Student: Which surface does this antibody Fv cover on its target, a zinc-finger domain-containing transcription factor protein from Kocuria?

Tutor: It spans an acidic, cysteine-bearing loop and a stretch of helices and loop with exposed leucine, proline and tryptophan. All structures and binding outcomes here are computed, with no experiment behind them.

Student: The target sequence is: MNPDECPACDTGVLATWQVNATNETIRVCDECDGVWEATDELPGPPLTTIEQFLLLRSRPPLWSELHRLDEAPAS

The starting binder, numbered sequentially along each chain, is: VH: EVQLVESGGGLVQPGGSLRLSCAASGFNASNYSMHWVRQAPGKGLEWVGWIYSLFDYIDYADSVKGRFTISADTSKNTAYLQMNSLRAEDTAVYYCARLSSKSSYWGQGTLVTVSS VL: DIQMTQSPSSLSASVGDRVTITCRASQDIYRKLAWYQQKPGKAPKLLIYSASRLQSGVPSRFSGSGSGTDFTLTISSLQPEDFATYYCQQKYDLPFTFGQGTKVEIK

Structure prediction before any mutation:
């Protein structure tokens, strides 16, 4: 099963993450780092990258600033 | 063009101190994660520490914690590694690097030799 | 700390061989894995980022795969310039730890 294929990059998988500092829920591609809001319609372009998303919130650009809310599929 | 240039390496006695510099050009270093990585002769790569200057995030590997200090001078676009209480096992080429999930930029390295 | 276990530690191969190097993380790193090539006296050179993305300017004979904890670097047809040491690095959480390295030598 391929529950959420990344619409921007062919090979990544979207998963749902929560930003530790702000509690925002976002969807992030595990390969291209594209960020969508939890309510964004797919397919569509990402808002930004996770690095830029975190920087705009004055947070270090580390994946450990997020925690996973769902189980990542194998790929 | 992104460039990183390390300097300040040399020969130092055990227990001594040395300060390394990492001069950045082509980008504002305060907006990026800047890392120090070392490689002992004939050995693998070892992460030493990092700084994110904009928010003063700093951390160190356990092997150097309490002996090494990372800092930055934003007016000079330069990061520093202050090494105190040096030991023979600190002998290595020291690299600075700008690391993100999608990119890696490395300097050429500077050699630190700790020997009597 | 996230441990990165790389294998083999060394291998001998001939030009034209297919070479496979593996890297195992002690926990899920969500594909935040880089592969580097390093030649003596030089800084590491990024080959692969995000487990499978080819860095600009890197030949297409290099490929990366894997997810979760198990990752593979493949060189489909080894060239003379590919004899080097290869490292994996996780970029998920600090410290950004490296594998022990794999030295690829001429047979």

The best design so far is our template. True or false: with VL K91N, predicted binding falls below the template's.

Tutor: False; it is about equal. Neither lysine nor asparagine makes a steady target contact from this CDR-L3 position. We keep the template.

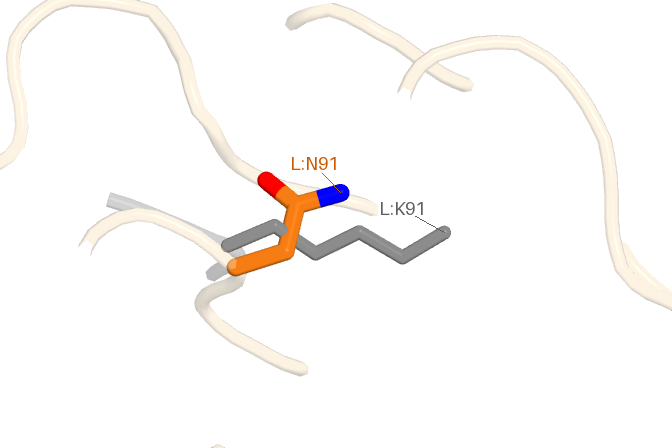
VL K91N, with no target residue near enough to draw; close-ups show old side chains in gray, new ones in orange and target residues in blue. Here and below, any dashes link polar atoms that lie close in one sampled model; the text counts only contacts that most of the models share.

Student: Briefly: VL S52N and predicted binding?

Tutor: No real effect, so the template stays. Ser52 in CDR-L2 only grazes the target's Glu31, and asparagine finds no lasting partner.

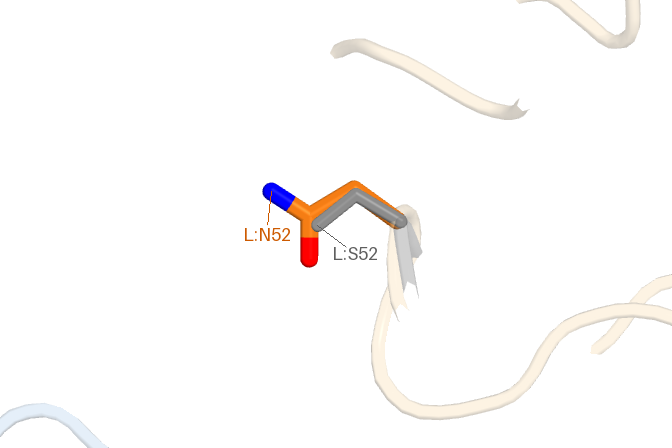
VL S52N, with the old binder laid onto the new pose and no target residue in range.

Student: Would VH S101L give a firmer modelled hold?

Tutor: No, about as firm as before, and it is not kept. Ser101 in CDR-H3 hydrogen-bonds to the target's Asp33. Leucine loses that bond but rests against target Glu51 and Trp63, and its backbone bonds to Glu51. The exchanges may cancel.

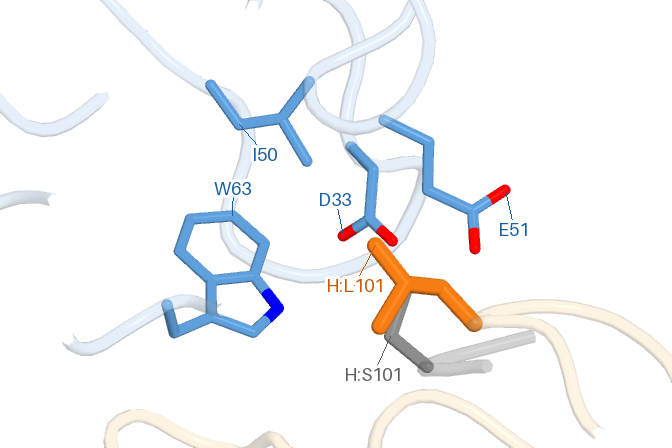
VH S101L with target Asp33, Ile50, Glu51 and Trp63.

Student: Is it true that VL D93S leaves predicted binding unaffected?

Tutor: Yes, essentially, so the template stands. Asp93 in CDR-L3 touches and hydrogen-bonds to the target's Ser64, which serine only brushes. VL Arg31 also loses its salt bridge to target Asp30. Neither bond appears essential.

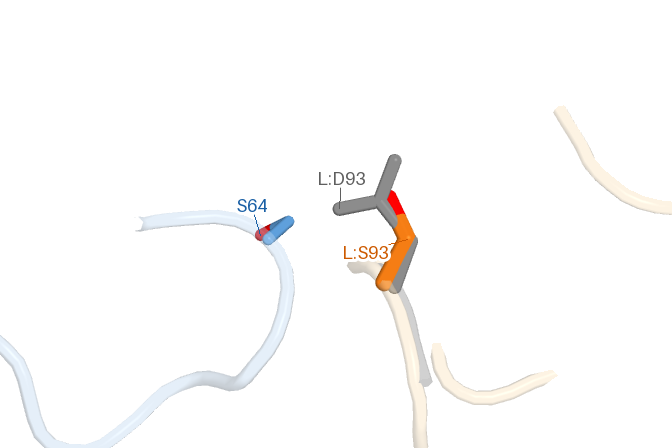
VL D93S with target Ser64.

Student: True or false: VL K32D weakens predicted binding.

Tutor: False; it comes out level and is set aside. Lys32 in CDR-L1 meets three target residues: a salt bridge to Asp33, a hydrogen bond to Asp30's backbone and contact with Trp63. Aspartate keeps only the last, and VL Arg31 loses its bridge to Asp30. However, VH Lys102 now pairs with Asp33 and the VL Tyr92 backbone bonds to target Ser64, perhaps compensating.

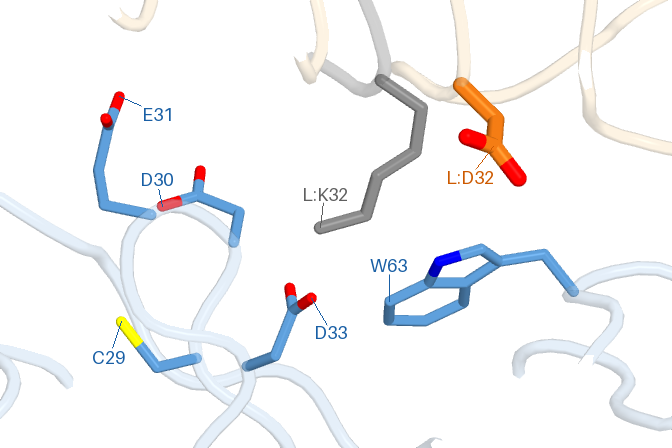
VL K32D with target Cys29, Asp30, Glu31, Asp33 and Trp63.

Student: What does VL S52T do to predicted binding?

Tutor: Next to nothing, so we keep serine. Threonine gives up the faint touch on target Glu31 and makes no steady contact, suggesting that this position is peripheral.

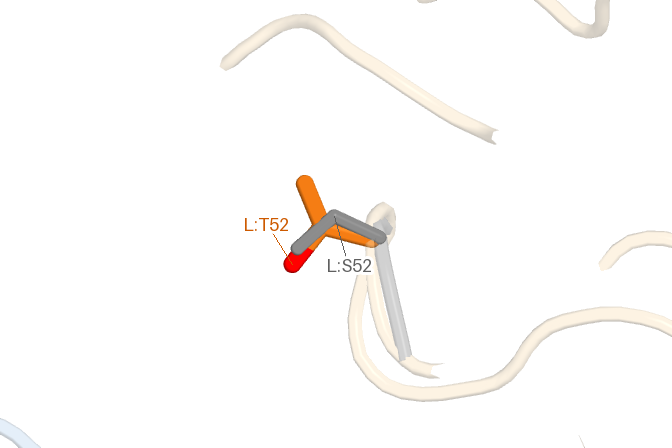
VL S52T, with the old binder laid onto the new pose and no nearby target residue.

Student: With VH F55Y, would the modelled grip be firmer?

Tutor: Yes, firmer, and this becomes the template. Phe55 in CDR-H2 hardly reaches the target's Ser58, whereas tyrosine lies against the target's helical Leu55. An aromatic face suits an exposed leucine, so better seating of the ring may explain the gain.

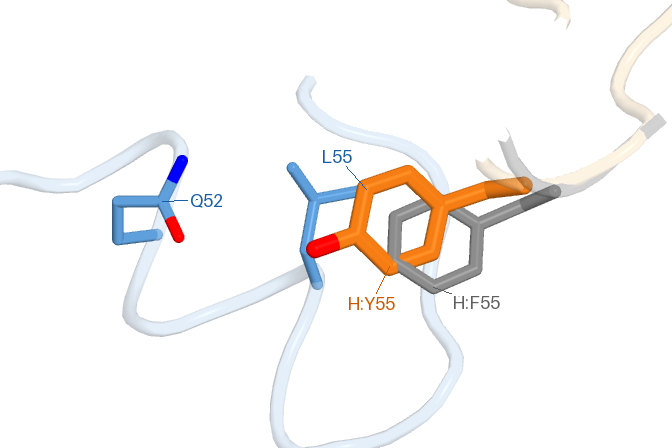
VH F55Y with target Gln52 and Leu55, the old binder laid onto the new pose.

Student: Does VL K32Q leave predicted binding where it is?

Tutor: Yes, more or less, and it is not carried forward. In this template's model, Lys32 simply leans on target Trp63. Glutamine does too, adding a hydrogen bond to it without evident benefit. All three residues tried here touch Trp63, and charge seems secondary.

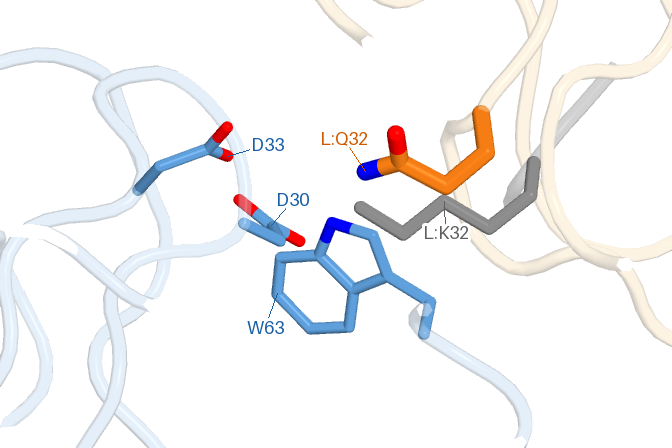
VL K32Q with target Asp30, Asp33 and Trp63.

Student: True or false: with VH Y52R, the binder is predicted to bind less well.

Tutor: False; it does about as well, so the template is unchanged. Tyr52 in CDR-H2 hydrogen-bonds to target Glu51 and covers target Leu55 and Pro61. Arginine trades all that for a salt bridge to Glu51, apparently an even exchange.

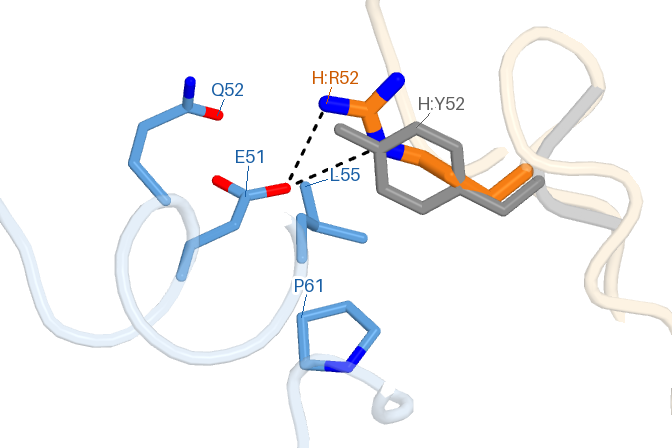
VH Y52R with target Glu51, Gln52, Leu55 and Pro61.

Student: In short, VH Y57W and predicted binding?

Tutor: It improves, giving a new template. Tyr57 in CDR-H2 lies along the target's Arg59, Pro60 and Pro61 and hydrogen-bonds to the backbone of Ser58 and Arg59. Tryptophan drops those bonds but spreads from Leu55 across Ser58 to Pro61. VH Tyr55 gains a bond to target Leu55's backbone and contact with Ser58, while VH Lys102 meets target Asp33. The broader ring probably suits this leucine and proline surface.

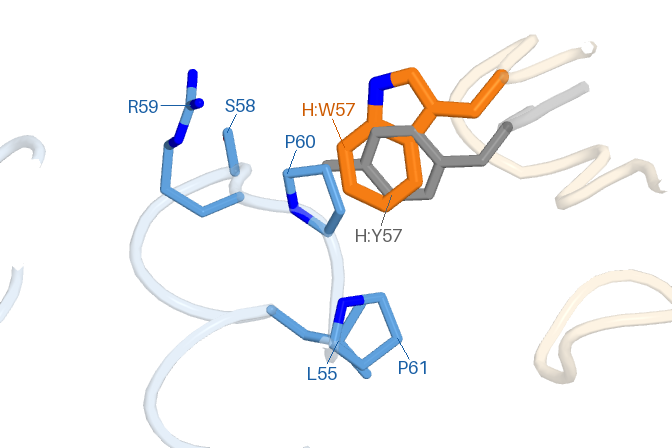
VH Y57W with target Leu55, Ser58, Arg59, Pro60 and Pro61.

Student: Would VL Y30V hold the target more firmly in the model?

Tutor: Yes, and it joins the template. Tyr30 in CDR-L1 sits against target Trp17 and hydrogen-bonds to target Glu71. Valine keeps Trp17, loses Glu71 and adds contact with target Asp30, while VH Lys102 slips off Asp33. A compact hydrophobic group may fit more snugly, though the contacts do not settle why.

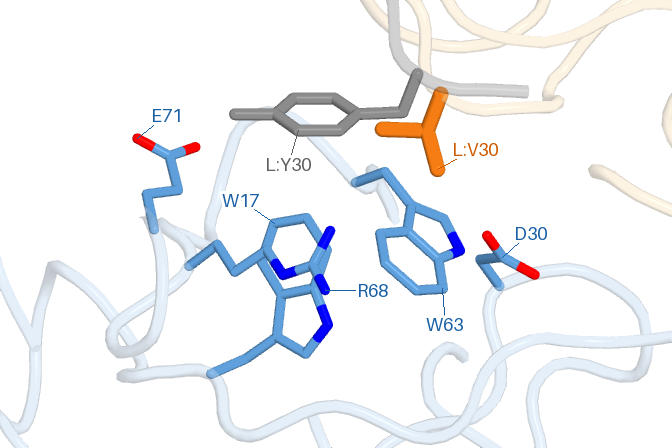
VL Y30V with target Trp17, Asp30, Trp63, Arg68 and Glu71.

Student: Is it true that VH W57Q leaves predicted binding unaffected?

Tutor: No, it drops sharply, so tryptophan stays. Trp57 covers target Leu55, Ser58, Arg59 and Pro60; glutamine merely skims the last three. VH Tyr55 loses its hydrogen bond and its Ser58 contact, and the VH Ser101 backbone releases target Glu51. New contacts from VH Trp50, VH Tyr52 and VL Tyr92 do not make up the loss. The ring likely steadies its neighbours too.

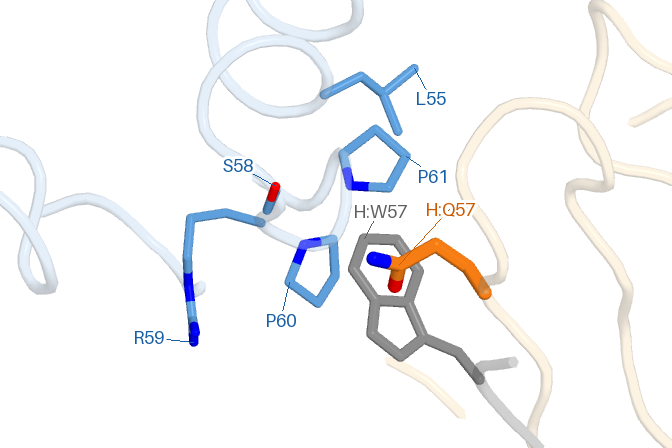
VH W57Q with target Leu55, Ser58, Arg59, Pro60 and Pro61.

Student: True or false: the reversion VH Y55F lowers predicted binding.

Tutor: False; it is about the same, and the template keeps tyrosine. Phenylalanine loses the bond to target Leu55's backbone but still rests on Leu55 and Ser58. With VH Trp57 present, either ring seems to sit well, so the earlier gain cannot simply be credited to a hydroxyl bond.

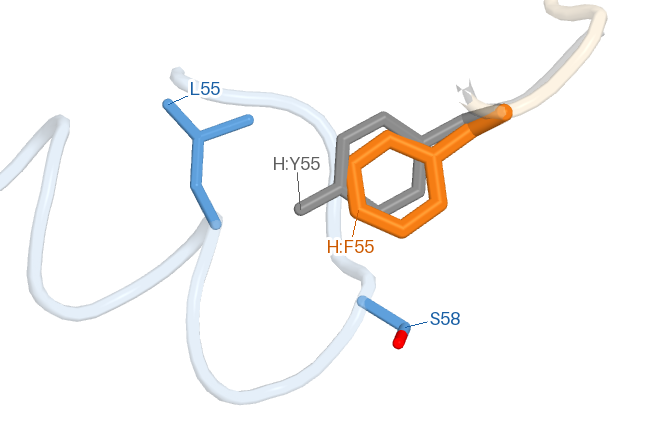
VH Y55F with target Leu55 and Ser58.

Student: Briefly: VL D93Y and predicted binding?

Tutor: It impairs it severely, and aspartate remains. Tyrosine still touches target Ser64 but loses the hydrogen bond. Since serine also lost that bond at no apparent cost, bulk is the likelier problem, although the contacts alone do not show it.

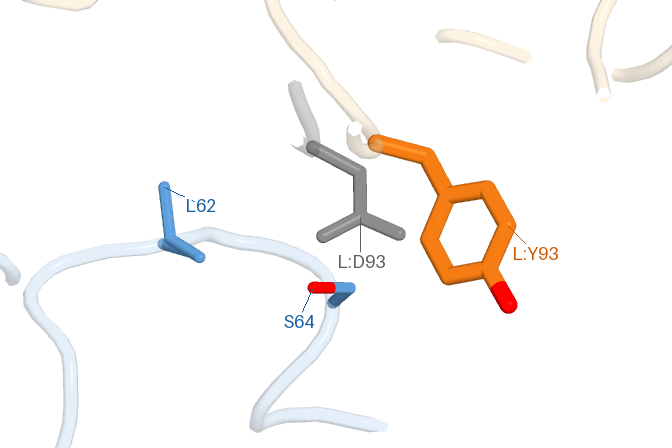
VL D93Y with target Leu62 and Ser64.

Student: Had we taken VH W57R, would the predicted hold be firmer?

Tutor: No, far weaker, so the template stands. Of tryptophan's partners, arginine keeps only target Pro60. VH Tyr55 loses its bond to target Leu55 and VH Ser101 its bonds to target Glu51, though VL Arg31 regains its bridge to Asp30. As with glutamine, a flexible polar chain seems a poor replacement for a broad ring.

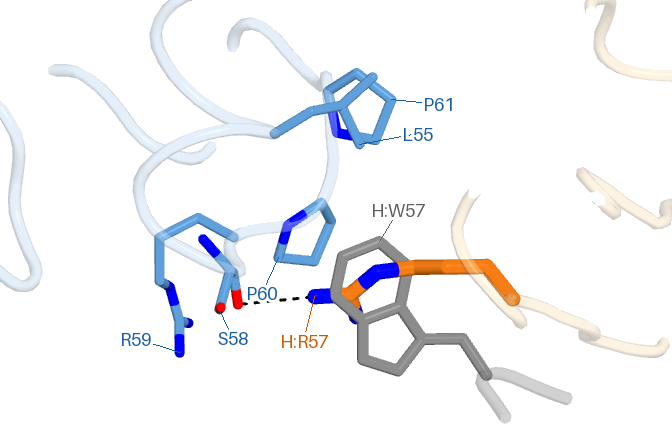
VH W57R with target Leu55, Ser58, Arg59, Pro60 and Pro61.

Student: Which design is best overall?

Tutor: The one with VH F55Y + VH Y57W + VL Y30V. It is predicted to bind far better than the start, with a confidently modelled interface.

Its sequence is: VH: EVQLVESGGGLVQPGGSLRLSCAASGFNASNYSMHWVRQAPGKGLEWVGWIYSLYDWIDYADSVKGRFTISADTSKNTAYLQMNSLRAEDTAVYYCARLSSKSSYWGQGTLVTVSS VL: DIQMTQSPSSLSASVGDRVTITCRASQDIVRKLAWYQQKPGKAPKLLIYSASRLQSGVPSRFSGSGSGTDFTLTISSLQPEDFATYYCQQKYDLPFTFGQGTKVEIK

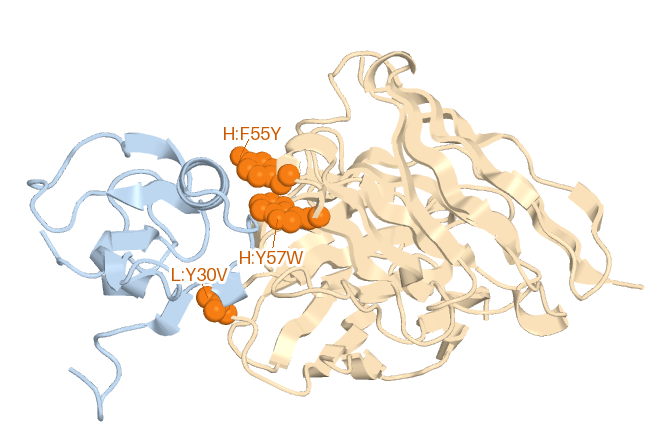
The final complex, with the target pale blue, the binder pale orange and side chains that differ from the start as orange spheres.

Student: What does this target want from a binder?

Tutor: The predictions favor aromatic cover over the target's Leu55 to Pro60: tryptophan at VH 57, with tyrosine or phenylalanine at VH 55 and VH Tyr52 alongside. Against target Trp17, they prefer compact valine to tyrosine at VL 30.

The target's acidic Asp30, Glu31, Asp33 and Glu51 meet basic and polar partners, including VL Arg31, Lys32 and Arg53 and VH Ser101, though the substitutions tried at VL 32 and VH 101 are tolerated. VL Leu94 and Phe96 cover target Leu62, and VL Tyr92 covers Trp63 and Ser64, but these three binder positions are untested. The changes at VL 52 and 91 offer nothing.

Beside target Ser64, the predictions favor a small polar residue at VL 93. They argue against a bulky ring there, and against flexible polar or charged side chains at VH 57.